Designing an antibody against a bacterial N-acetyltransferase

A glutamine at the end of a helix sits in the middle of this site, with loops, strands and charged helical residues around it. The target is an N-acetyltransferase from the Bacteroidota/Chlorobiota group, and the binder is an antibody Fv. Every structure and binding outcome here is computed, not measured.

Target sequence: MADYPIRNNPEKKRFELSLDGRIAFVDYILLPTRIIYTHTDVPPALEGRGVGSALARHVLDFAREQGLSVQPLCPFIASYMRRHREEYEDLLAPGFRI

Starting design: VH: QVQLVQSGAEVKKPGESVKVSCKASGYRLRYYRNHWVRQAPGQGLEWMGWIYAGKGKTQYNEKFKGRVTITADKSTSTAYMELSSLRSEDTAVYYCARPLLGLAYWGQGTTVTVSS VL: DIQMTQSPSSLSASVGDRVTITCKASQNINTYLAWYQQKPGKAPKLLISSATNNFSGVPSRFSGSGSGTDFTLTISSLQPEDFATYFCQQYDSTPYTFGQGTKVEIK

H: and L: mark the antibody's heavy and light chains, each numbered sequentially. Target residues, such as that glutamine, Gln66, have no prefix. Each step mutates the current lead, the best design so far.

Step 1. H:Tyr31 rests on Asp90 and hydrogen-bonds to Arg64 through its backbone, while H:Leu100 lies against Thr33 and Leu68. Does mutating H:tyrosine 31 to serine and H:leucine 100 to aspartate compromise predicted binding? Result: Yes, severely. No reliable pose emerges. Losing the ring or placing a charge beside Leu68 could each be responsible.

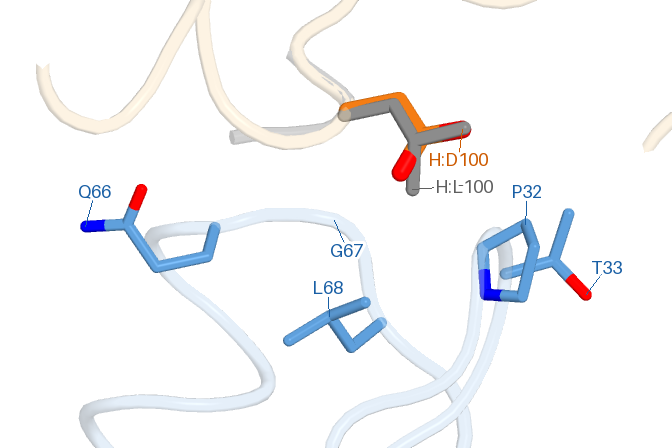
H:leucine 100 to aspartate, laid onto the earlier pose near Thr33 and Leu68, with the old side chain gray, the new one orange and target residues blue. The close-ups each come from a single predicted structure, whose polar contacts are dashed; a bond that most other predictions lack is treated as absent in the text.

Step 2. H:Arg30 has no steady contact, and L:Tyr96 hydrogen-bonds to Glu65. Is H:arginine 30 to lysine with L:tyrosine 96 to proline a gain, a loss or neutral? Result: A loss in predicted binding. The lysine only grazes Asp90, and the proline makes no lasting contact. The missing bond to Glu65 is a plausible cause, though the mutations are not separated.

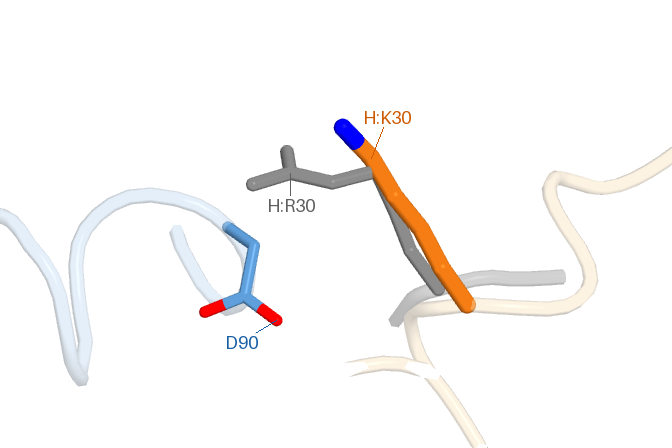
H:arginine 30 to lysine, with Asp90.

Step 3. H:Pro99 sits against Gln66. Is H:proline 99 to threonine an upgrade? Result: No, it is a predicted downgrade. Threonine still touches Gln66, but the backbone bond from H:Tyr31 to Arg64 disappears. Proline's rigidity may help hold the binding loops in shape.

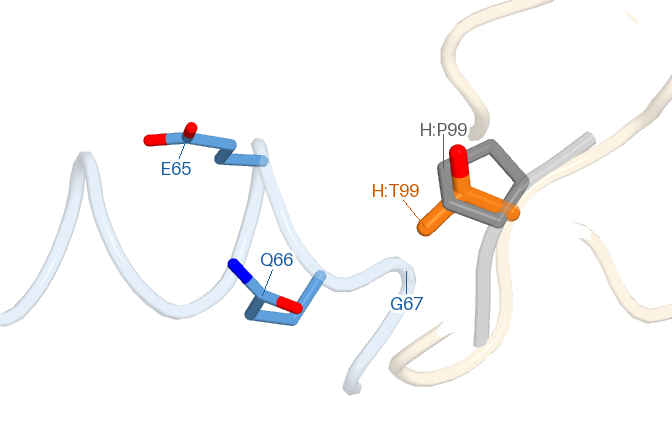
H:proline 99 to threonine, with Glu65, Gln66 and Gly67.

Step 4. H:Leu100 covers Thr33 and Leu68. What is the verdict on H:leucine 100 to serine? Result: Unfavourable; predicted binding goes down. Serine hydrogen-bonds to the backbone of Pro32 and H:Arg98 to that of Gly67, while H:Lys55 stops packing against Glu87. The new bonds apparently cannot repay the surface that so small a side chain gives up.

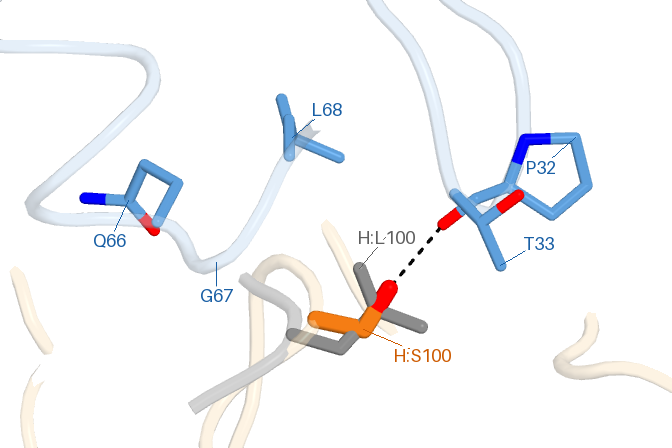
H:leucine 100 to serine, with Pro32, Thr33 and Leu68.

Step 5. H:Tyr32 spans Arg64, Gly67 and Leu68. Does H:tyrosine 32 to asparagine bind at least as well as the current lead? Result: No, it is predicted to fall short. Asparagine just brushes Gly67, although L:Thr31 picks up Pro10. Glycine leaves the target's backbone exposed, and a flat ring probably covers it better than a small amide.

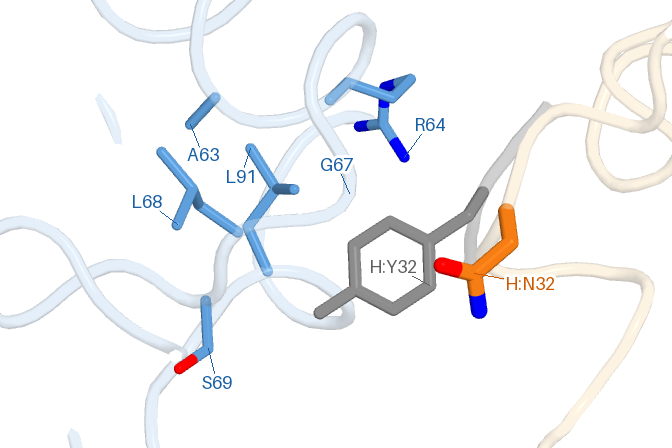
H:tyrosine 32 to asparagine, with Arg64, Gly67 and Leu68.

Step 6. H:Arg33 forms a salt bridge with Glu65, while L:Tyr32 hydrogen-bonds to Asn8 and rests against it and Phe62. What happens with H:arginine 33 to alanine and L:tyrosine 32 to serine? Result: Predicted binding decreases sharply. The model finds no trustworthy pose. Shrinking large side chains on both chains probably removes too much contact surface.

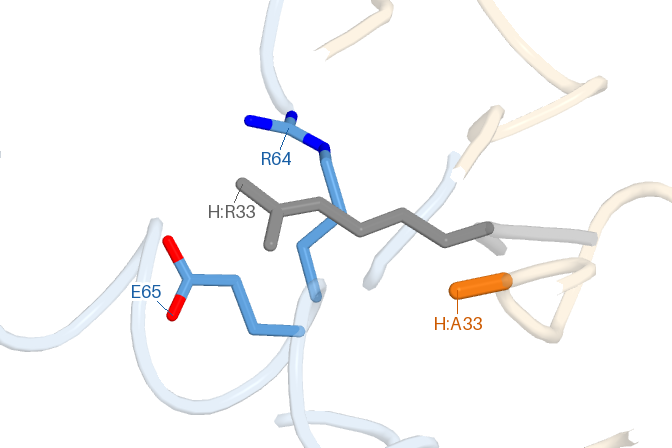
H:arginine 33 to alanine, with Arg64 and Glu65.

Step 7. H:Arg33 lies along Glu65 and pairs with its charge. Does H:arginine 33 to leucine compromise predicted binding? Result: No, it is an improvement and becomes the current lead. Leucine still touches Glu65, and H:Tyr52 gains a hydrogen bond to Asp90. Gone are the Glu65 salt bridge, the one between H:Lys55 and Glu87, H:Tyr31's bond to Arg64 and H:Leu100's contact with Leu68. The contacts alone do not explain the gain, though salt bridges can be worth little once the cost of shedding water is paid.

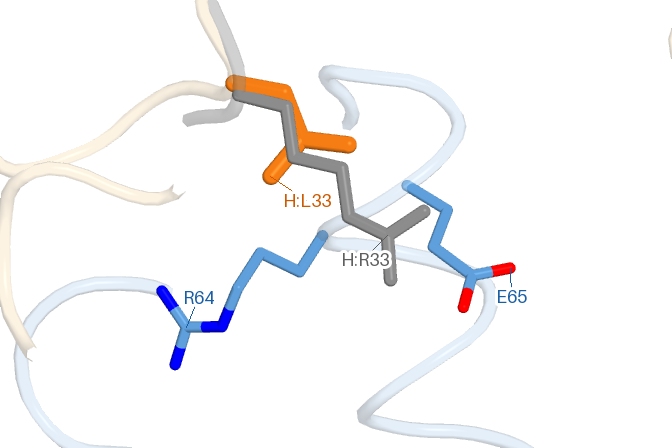
H:arginine 33 to leucine, with Arg64 and Glu65.

Step 8. H:Tyr32 now rests on Gly67, and H:Leu100 on Thr33. Is H:tyrosine 32 to phenylalanine with H:leucine 100 to tryptophan a gain, a loss or neutral? Result: A large predicted loss. No dependable pose forms. Phenylalanine removes only a hydroxyl, so crowding by the bulky tryptophan is the likelier explanation.

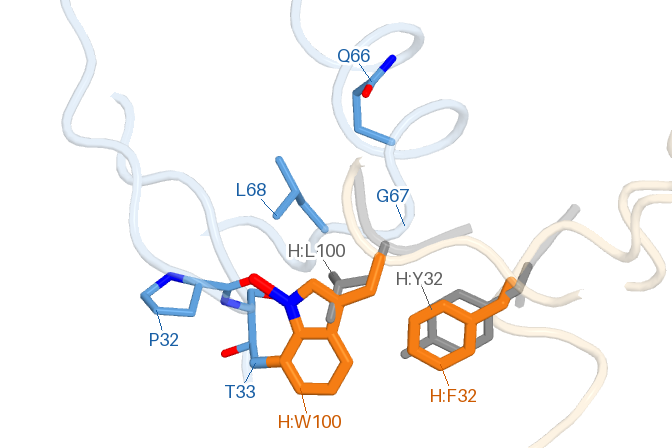
H:leucine 100 to tryptophan and H:tyrosine 32 to phenylalanine, with Thr33, Gly67 and Leu68.

Step 9. L:Asn30 touches Pro10 and hydrogen-bonds to the backbone of Asn8, while L:Ala51 has no steady partner. Is L:asparagine 30 to aspartate with L:alanine 51 to phenylalanine an upgrade? Result: Yes, a predicted upgrade, and both are carried forward. Aspartate keeps the backbone bond and adds a salt bridge to Arg7. Phenylalanine settles against Asn8, Phe15, Leu30 and Phe62. Elsewhere, H:Leu101 reaches Leu30, H:Pro99 meets Glu65 and H:Lys55 bonds to the backbone of Glu86, while L:Tyr32 loses its bond to Asn8. Matching a charge and covering a hydrophobic patch could both contribute.

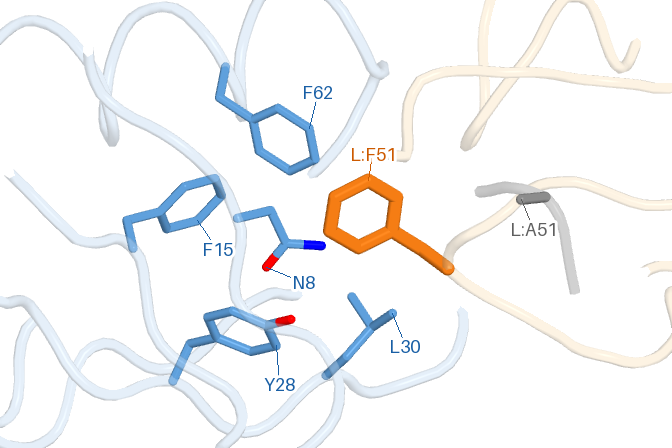
L:alanine 51 to phenylalanine, with the old binder laid onto the new pose near Asn8, Phe15, Leu30 and Phe62.

Step 10. H:Tyr52 hydrogen-bonds to Arg64 and Asp90, and H:Leu100 touches Thr33. What is the verdict on H:tyrosine 52 to tryptophan with H:leucine 100 to asparagine? Result: Neutral; predicted binding is flat, and the current lead stays. Tryptophan gives up those bonds but lies against Arg64 and Glu87. Asparagine bonds to the backbone of Pro32, and its own backbone pairs with that of Gln66. Gains and losses may cancel. In this company, H:100 tolerates a polar residue of roughly leucine's size.

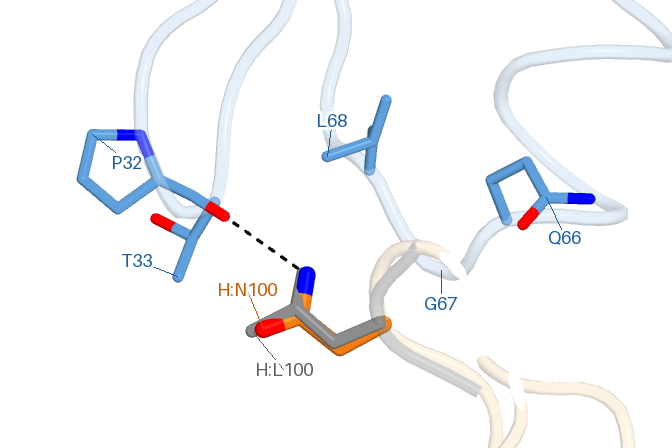
H:leucine 100 to asparagine, with Pro32, Thr33 and Gln66.

Step 11. H:Tyr31 rests on Asp90, and L:Phe51 covers Asn8, Phe15, Leu30 and Phe62. Does H:tyrosine 31 to arginine with L:phenylalanine 51 to asparagine at least match the current lead? Result: No, predicted binding falls short. Arginine bonds to the backbones of Asp90 and Leu91, but asparagine loses touch with the target. Heavy-chain contacts with Glu65, Gln66 and Glu86 also lapse. Uncovering the hydrophobic patch is the likely cost, though neither mutation is tested alone.

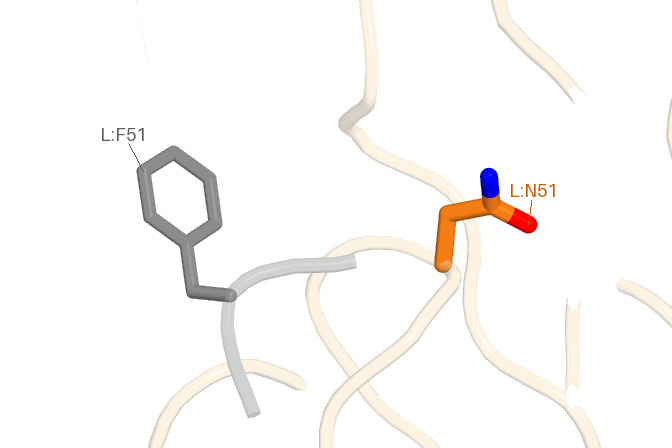
L:phenylalanine 51 to asparagine, with the old binder laid onto the new pose and no target residue near enough to draw.

Step 12. H:Gly102 hydrogen-bonds to Gln66 through its backbone, and L:Tyr96 now only skims Glu65. What happens with H:glycine 102 to arginine and L:tyrosine 96 to glutamate? Result: Predicted binding decreases greatly. Arginine hardly reaches Glu65 and Gln66, and glutamate finds no partner. L:Tyr32 leaves Phe62, and L:Tyr91 leaves Gln66. Arginine may crowd the loop, and the new glutamate may repel Glu65.

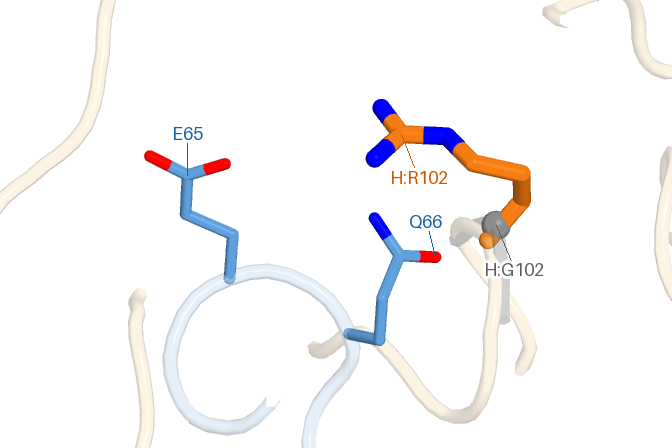
H:glycine 102 to arginine, with Glu65 and Gln66.

Step 13. H:Tyr32 lies on Gly67, and L:Tyr91 on Gln66. Does H:tyrosine 32 to phenylalanine with L:tyrosine 91 to serine compromise predicted binding? Result: No, it improves it, and both join the current lead. Phenylalanine stays on Gly67, while serine scarcely meets Gln66. L:Phe55 gains Leu30, as H:Leu33 leaves Glu65 and L:Phe51 leaves Asn8. The Fv may settle differently, but the contacts give no clear reason for the gain. The outcome does point to tryptophan as the problem in step 8.

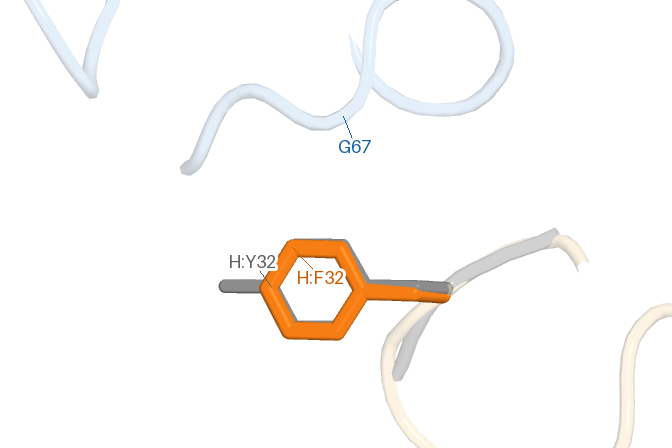
H:tyrosine 32 to phenylalanine, with Gly67.

Step 14. H:Arg30 now grazes Asp90. Is H:arginine 30 to lysine alone a gain, a loss or neutral? Result: Neutral in prediction, so it is not kept. Lysine has no steady contact, and L:Phe51 regains Asn8. This position seems peripheral, which implicates the proline in step 2, albeit on a different background.

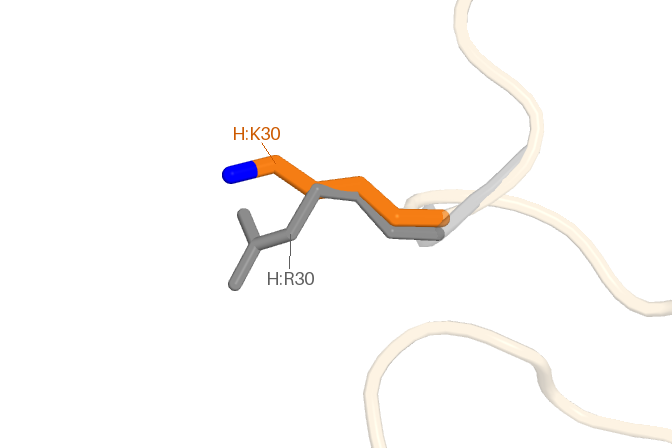
H:arginine 30 to lysine, with no target residue near enough to draw.

Step 15. H:Tyr31 sits against Asp90. Is H:tyrosine 31 to histidine an upgrade? Result: No, it is a predicted sideways move and is not adopted. Histidine touches Asp90 only lightly, and H:Leu33 returns to Glu65. A smaller ring apparently suffices here.

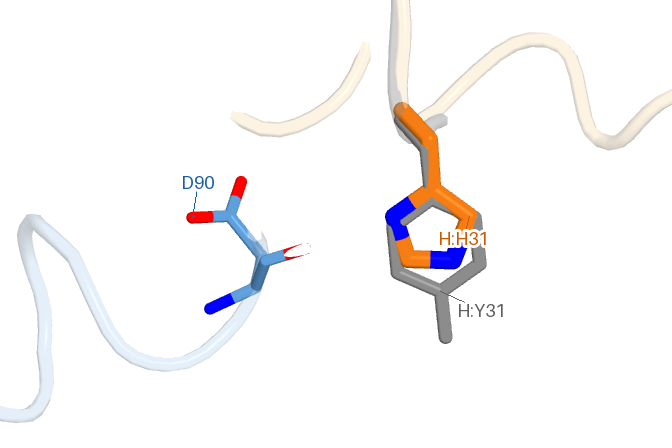
H:tyrosine 31 to histidine, with Asp90.

Step 16. H:Tyr31 touches Asp90, while H:Gly54 has no steady contact. What is the verdict on H:tyrosine 31 to histidine with H:glycine 54 to serine? Result: Neutral; predicted binding is level, and the current lead stands. Serine hydrogen-bonds to Asp90, and histidine to its backbone. Such bonds may merely replace those made with water.

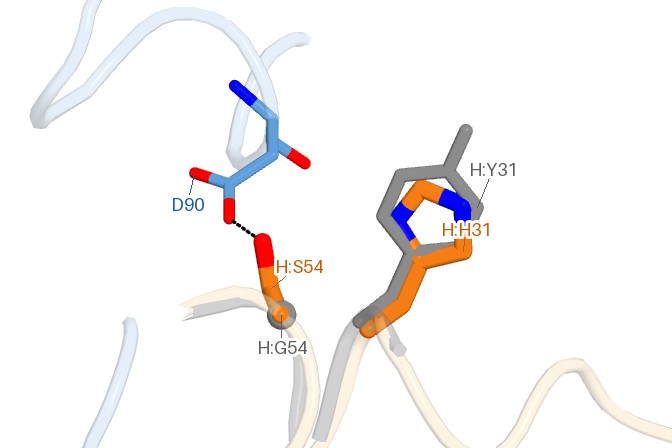
H:tyrosine 31 to histidine and H:glycine 54 to serine, with Asp90.

Step 17. Neither H:Gly54 nor L:Asn53 steadily touches the target. Does H:glycine 54 to serine with L:asparagine 53 to serine do at least as well as the current lead? Result: Yes, it matches it in predicted binding, without replacing it. H:Ser54 again bonds to Asp90, while L:Ser53 stays clear. L:Phe51 gains Asn8 and L:Phe55 loses Leu30. Another bond to Asp90 seems to add little.

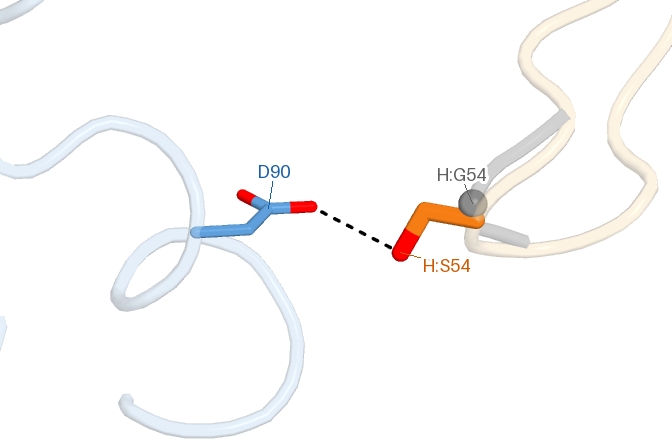
H:glycine 54 to serine, with Asp90.

The best design overall comes from step 13 and carries H:Phe32, H:Leu33, L:Asp30, L:Phe51 and L:Ser91. It is predicted to bind far better than the start, with a confidently modelled interface.

Final design: VH: QVQLVQSGAEVKKPGESVKVSCKASGYRLRYFLNHWVRQAPGQGLEWMGWIYAGKGKTQYNEKFKGRVTITADKSTSTAYMELSSLRSEDTAVYYCARPLLGLAYWGQGTTVTVSS VL: DIQMTQSPSSLSASVGDRVTITCKASQNIDTYLAWYQQKPGKAPKLLISSFTNNFSGVPSRFSGSGSGTDFTLTISSLQPEDFATYFCQQSDSTPYTFGQGTKVEIK

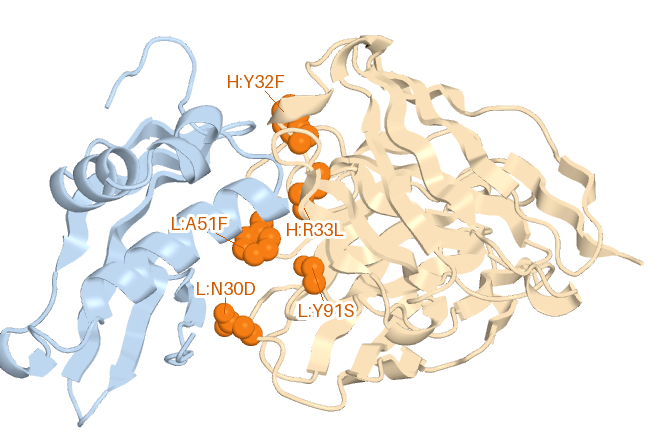
The whole final complex, with the target pale blue, the binder pale orange and side chains that differ from the start as orange spheres.

What does this target want? The predictions favor hydrophobic cover over Leu30 and Phe62, supplied by the rings of L:Phe51, L:Phe55 and L:Tyr32 together with H:Leu101, which also pairs its backbone with that of Gln66. Around Gln66 and Gly67, they favor proline at H:99, an aromatic ring at H:32 and a medium-sized residue at H:100. Leucine does better than arginine at H:33. Polar contacts complete the interface: L:Asp30 lies beside Arg7 and bonds to the Asn8 backbone, and H:Tyr52 bonds to Arg64 and Asp90.

The predictions disfavor threonine at H:99, asparagine at H:32 and serine at H:100. On the weaker evidence of paired mutations, they also argue against aspartate or tryptophan at H:100, asparagine at L:51, arginine at H:102, proline or glutamate at L:96, and shrinking H:33 and L:32 together. Extra hydrogen bonds to Asp90 bring no predicted benefit.